Scientist: The target is a hemerythrin family protein from Acidobacteriota, possibly a single domain of it: MPMAPWSSQFETGLELIDAQHRMLFDLLNELDAAVAEGSSAQKVEEGLARVARQSIRHFQSEETHMKALAYPARVRHAEEHHHLILQVRSIQYLQAKGEPVTAEVTEFLTDWFDHHIREADMDYVAYAKVLPQMP

The starting binder is a nanobody: QVQLVESGGGSVQAGGSLRLSCAASGVTSSIRILGWFRQAPGKQREFVAAIIWRDGSPYYADSVKGRFTITRDNAKNTMYLQMDSLKPEDTAVYYCNAIALDSSLRVIQYWGQGTQVTVSS

Where does it sit?

Colleague: Mainly on helical target residues from R118 to Q133, plus R76, with loop residues such as T12, P72 and M134 nearby. Nanobody numbering here is sequential. All structures and outcomes are computed by structure prediction, not measured. Each variant is compared with the parent sequence, the best design so far.

Scientist: What do R54S and S57Q do in CDR2?

Colleague: Predicted binding is much weaker. The binder's R54 forms salt bridges with the target's E119 and D123, and S57 hydrogen-bonds to target R76. The variant has no reliable placement, so its contacts are unknown.

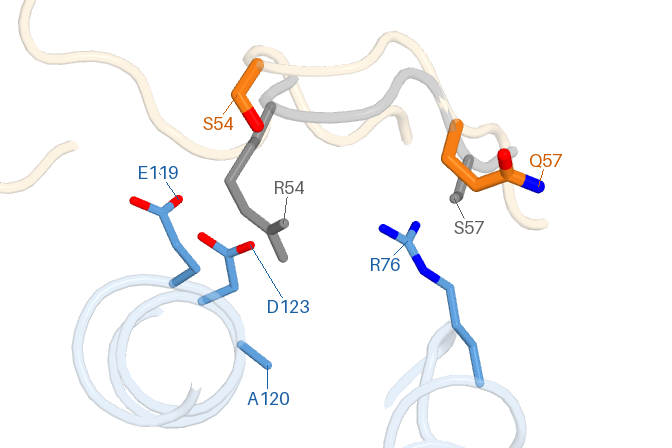
R54S and S57Q near target R76, E119 and D123, with old side chains gray, new ones orange and target residues blue. Each close-up shows one of several predicted models, with close polar atoms joined by dashes; a bond that most other predictions lack is treated as absent in the text.

Scientist: And R54I with L105F in CDR3?

Colleague: It underperforms badly in silico. Isoleucine cannot form salt bridges, and phenylalanine adds bulk where L105 rests against target E11 and T12. Either could explain the uncertain pose.

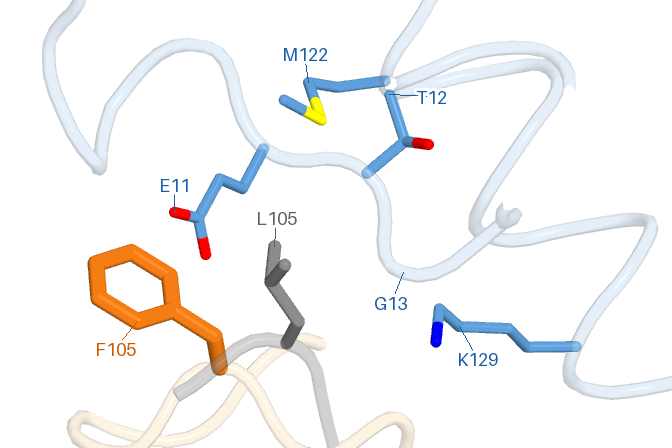
L105F overlaid on the parent pose near target E11, T12 and K129.

Scientist: What about R32D in CDR1 with Y59R in CDR2?

Colleague: Predicted binding is weaker, and the pose changes. R32 pairs with target D123, whereas D32 hydrogen-bonds to Y127. Y59 lies against target P72 and A73, whereas R59 only grazes V130 and L131. Charge reversal beside D123 may drive the shift.

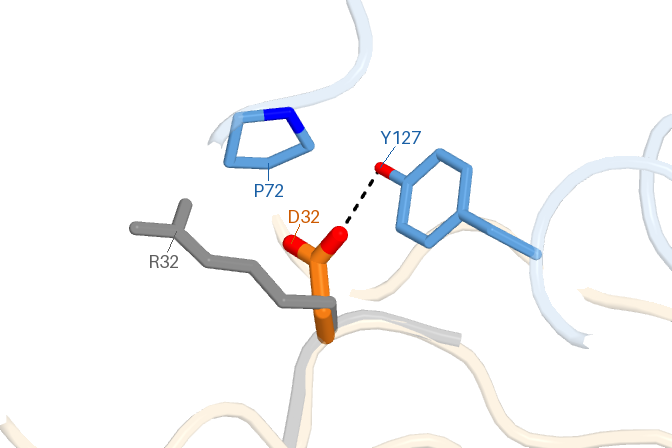
R32D near target P72 and Y127, with the old binder overlaid on the new pose.

Scientist: How do R54G, S57D and A100T fare?

Colleague: Far below the parent sequence in silico, with no dependable pose. Glycine removes the side chain that reaches target E119 and D123. The effects of aspartate near target R76 and of changing CDR3's A100, which has no consistent target contact, can't be separated from that.

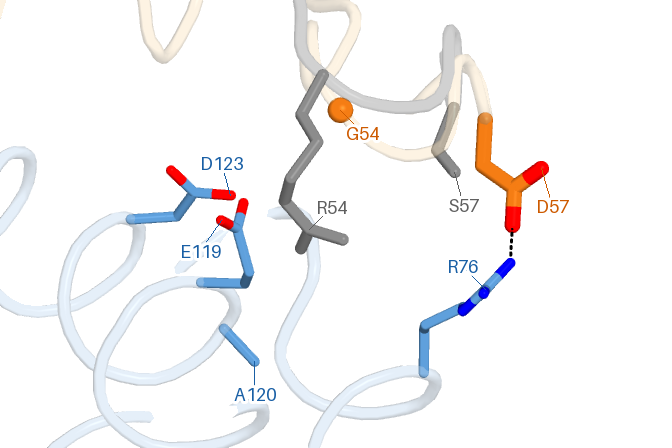
R54G and S57D near target R76, E119 and D123.

Scientist: Suppose we combine I33T, D55W and S57R?

Colleague: Predicted binding is far weaker, and the pose is unresolved. I33 in CDR1 leans on target Y127, while D55 in CDR2 forms a salt bridge with target R76. Removing that acid and adding an arginine nearby could turn attraction into repulsion.

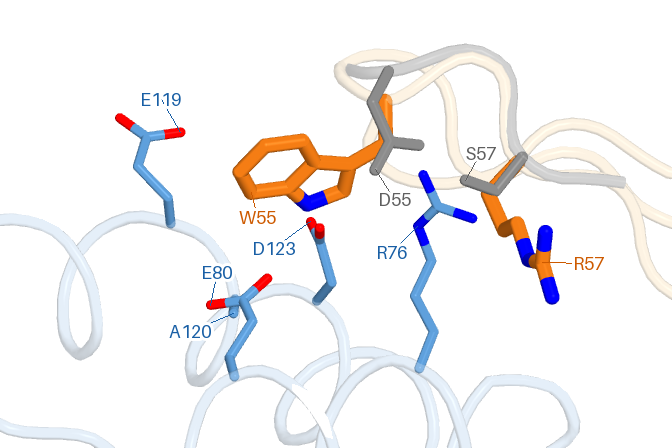
D55W and S57R overlaid on the parent pose near target R76 and E80.

Scientist: And R54E, L105Y and V107M?

Colleague: The variant underperforms heavily in silico and finds no clear placement. Glutamate would face the target's acidic E119 and D123. The CDR3 edits also enlarge side chains, including V107 against target K129 and V130, so crowding may contribute.

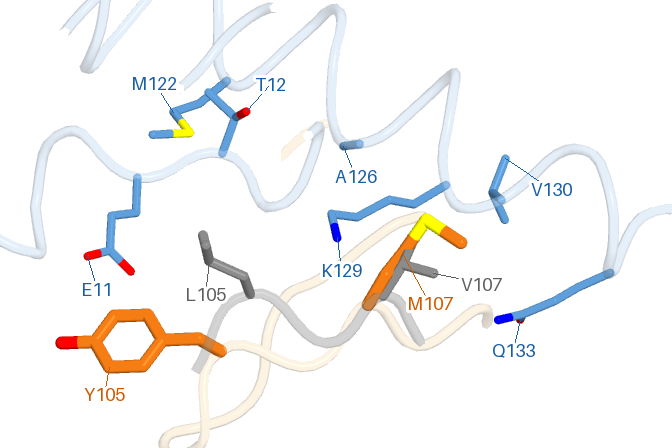
V107M and L105Y overlaid on the parent pose near target T12, K129 and V130.

Scientist: What does R54S do alone?

Colleague: Predicted binding is much weaker. This one edit is enough to lose a reliable pose, probably because short, neutral serine cannot pair with target E119 and D123. The earlier variants that replace R54 therefore say little about their other edits.

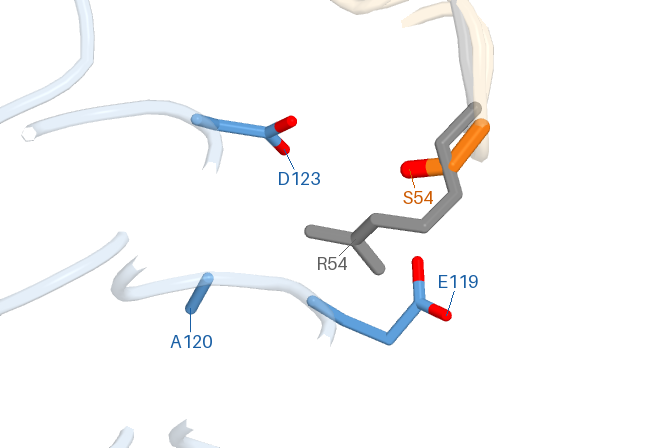
R54S near target E119, A120 and D123.

Scientist: What about R32G, S57A and I99V?

Colleague: They underperform by a wide margin in silico, with no settled pose. R32G removes a salt bridge to target D123, S57A removes the hydroxyl that meets R76, and I99V shortens a CDR3 side chain touching A126 and V130. No single cause is isolated.

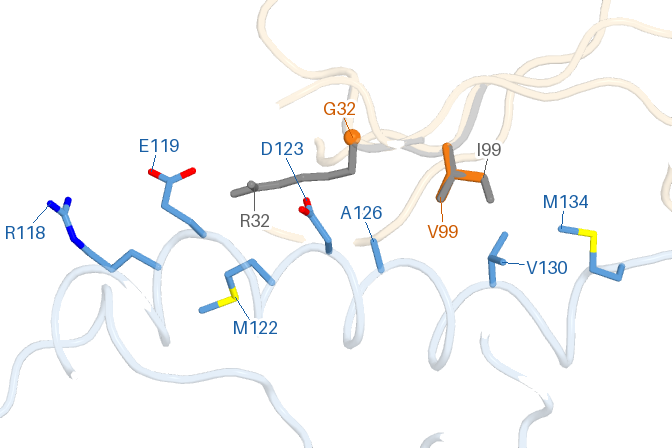
R32G and I99V overlaid on the parent pose near target D123, A126 and V130.

Scientist: And I33M, I99M and L105S?

Colleague: Much weaker predicted binding, without a trustworthy placement. Flexible methionines may fit target Y127, A126 and V130 less snugly than branched isoleucines, and serine offers little nonpolar surface to E11 and T12.

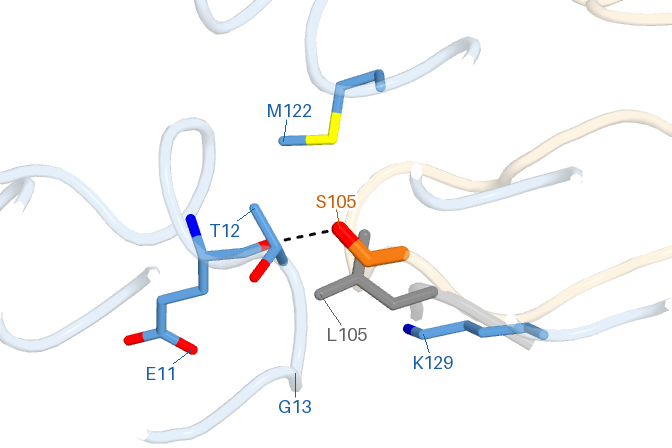
L105S near target E11, T12 and K129.

Scientist: How about I33S, Y59F and L101H?

Colleague: In silico it falls far short, and its pose is uncertain. Two hydrophobic residues become polar: I33 against target Y127, and CDR3's L101 against M122, A126 and K129. That seems a likelier cause than Y59 losing its hydroxyl, though the edits come together.

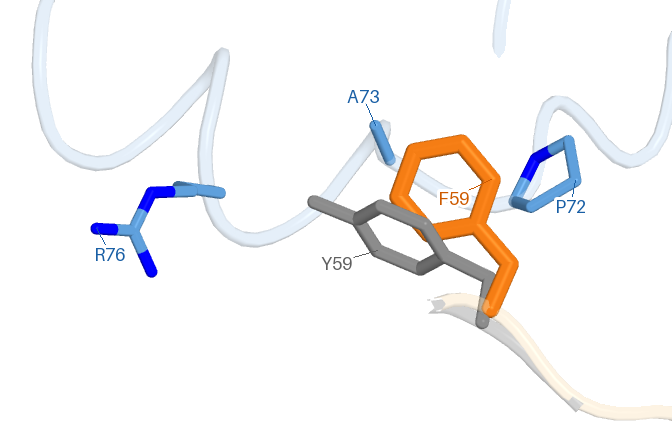
Y59F overlaid on the parent pose near target P72, A73 and R76.

Scientist: What happens with D55G and Y59S?

Colleague: The variant outperforms in silico and becomes the parent sequence. G55 gives up the salt bridge and hardly reaches target R76, while S59 keeps P72 but lets go of A73. Binder I33, F47 and I52 gain contacts with target A126, M134 and Y71, respectively. Lost are R54's bridge to D123, S57's hydrogen bond to R76 and I99's contact with A126. Smaller side chains may let the binder settle differently, but neither edit earns the credit alone.

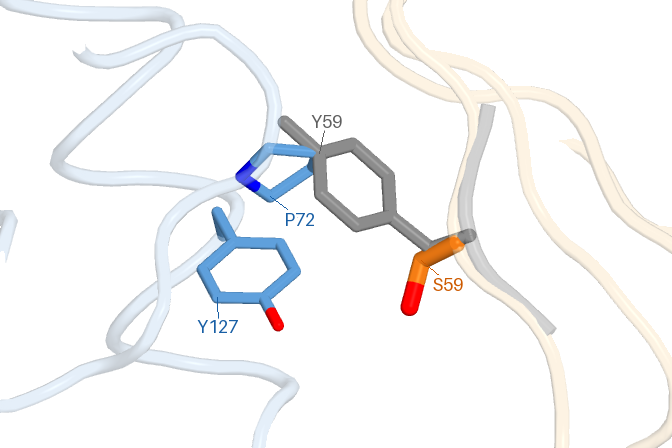
Y59S near target P72 and Y127, with the old binder overlaid on the new pose.

Scientist: From there, what about R32Y, S57T and S59R?

Colleague: Predicted binding is far weaker, with no reliable pose. In this parent sequence, R32 pairs with target D123 and hydrogen-bonds to the backbone of R118 and E119, a network tyrosine is unlikely to reproduce. The other edits add bulk beside target P72.

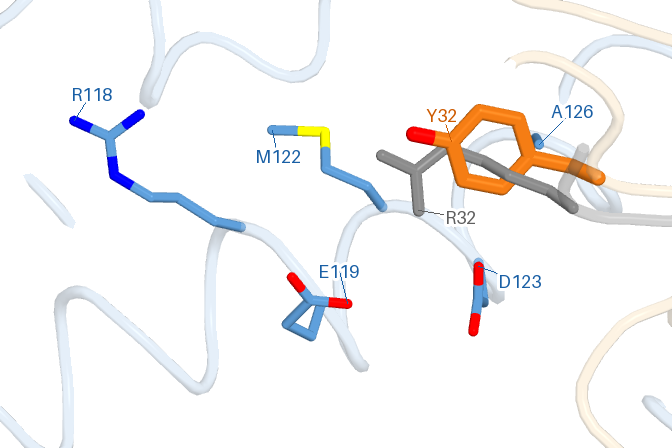
R32Y near target R118, E119 and D123.

Scientist: And I33V, R54V and P58I?

Colleague: That underperforms severely in silico and leaves the placement unclear. R54 now forms a salt bridge with target E80, which valine cannot. I33V trims a side chain touching target A126 and Y127, while CDR2's P58 only brushes P72. Losing R54 is again a plausible cause.

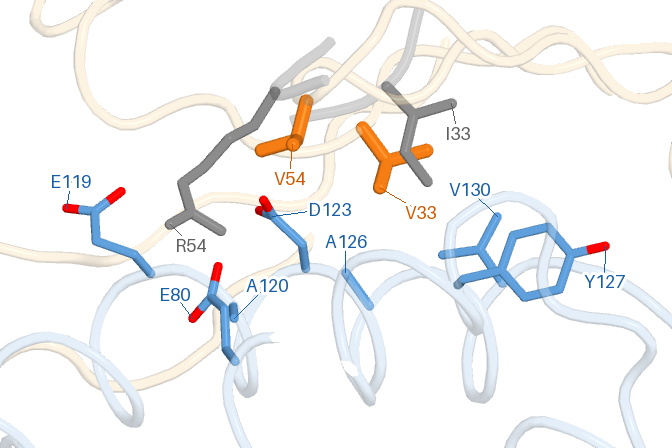
R54V and I33V near target E80, E119, A126 and Y127.

Scientist: What does S57D do by itself?

Colleague: Predicted binding is stronger, so the edit is carried forward. Like serine, aspartate sits against target P72 and A73, but it adds a salt bridge with R76. R54 also regains its bridge to target D123. The added charge pairing probably helps. The same edit appears earlier alongside R54G, showing how a combination can hide a useful edit.

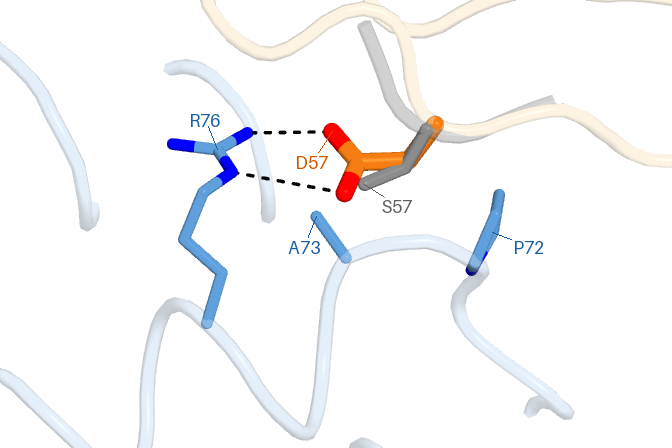
S57D near target P72, A73 and R76.

Scientist: And G55F?

Colleague: It underperforms in silico. Phenylalanine lies against target R76, which glycine scarcely reaches. Among other shifts, R32 gains a bridge to target E119 and S59 a hydrogen bond to Y127, but R32 loses M122 and R54 loses its bridge to E80. The ring may nudge the loop out of a better arrangement.

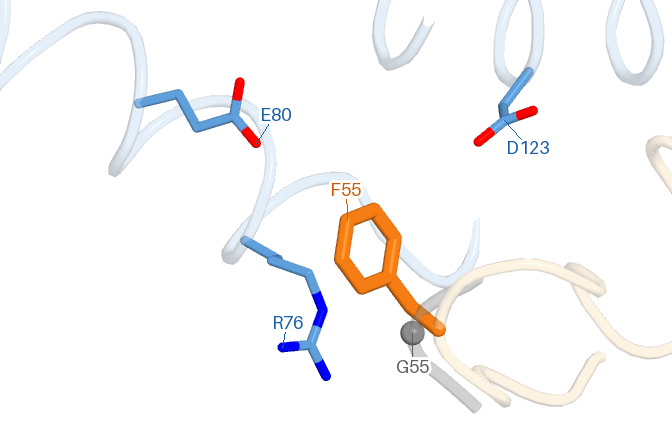
G55F near target R76, E80 and D123.

Scientist: What about I52V with D57K?

Colleague: Predicted binding is much weaker, and no pose is convincing. Lysine puts a positive charge where D57 pairs with target R76, likely causing repulsion. Valine also shortens CDR2's I52, which spans target Y71, P72, A73 and D123.

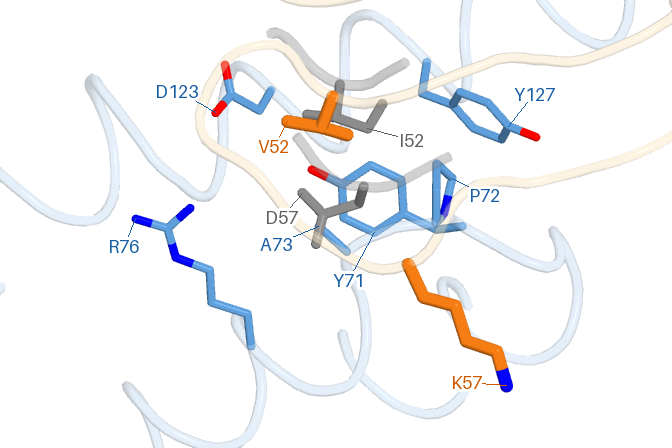
I52V and D57K near target Y71, P72, R76 and D123.

Scientist: And G55A, D57A and Q109H?

Colleague: The variant outperforms in silico and is kept. A55 makes a backbone hydrogen bond to target R76. A57 loses the salt bridge but stays against P72 and A73, and CDR3's H109 hydrogen-bonds to target Q133 as glutamine does. R54 no longer sits close to the like-charged R76, which may offset the lost bridge, although that also happens with G55F. The contacts don't show which edit is responsible.

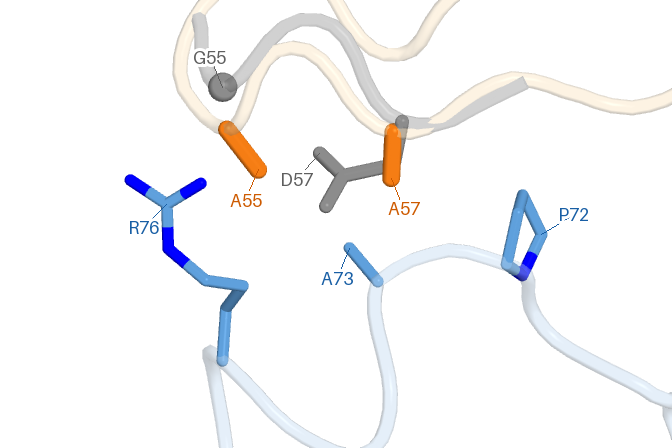
D57A and G55A near target P72, A73 and R76.

Scientist: Which design is best overall?

Colleague: That one, with far stronger predicted binding than the start and a confidently modelled interface. Relative to the start it carries D55A, S57A, Y59S and Q109H: QVQLVESGGGSVQAGGSLRLSCAASGVTSSIRILGWFRQAPGKQREFVAAIIWRAGAPSYADSVKGRFTITRDNAKNTMYLQMDSLKPEDTAVYYCNAIALDSSLRVIHYWGQGTQVTVSS

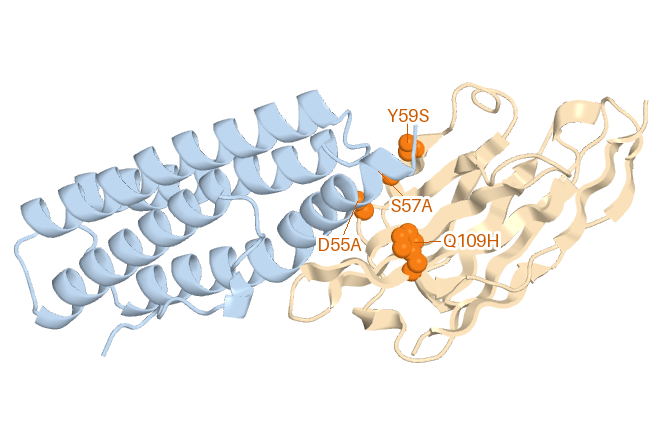
The final complex, with the target pale blue, the binder pale orange and side chains that differ from the start as orange spheres.

Scientist: So what does this target want from a binder?

Colleague: The predictions favor arginines at binder positions 32 and 54, facing the target's acidic E80, E119 and D123. The evidence is firmest for R54, whose replacement is tested alone. They favor keeping hydrophobic I33, I52, I99, L101, L105 and V107 against target Y71 to A73, A126 to V130, and T12, though edits there always come in combinations.

Near target P72 and R76, they favor small residues at 55, 57 and 59, with aspartate also suiting 57, and position 109 keeps a hydrogen-bonding side chain for Q133. They argue against removing either arginine, placing a large ring at 55, or putting positive charge at 57 or 59.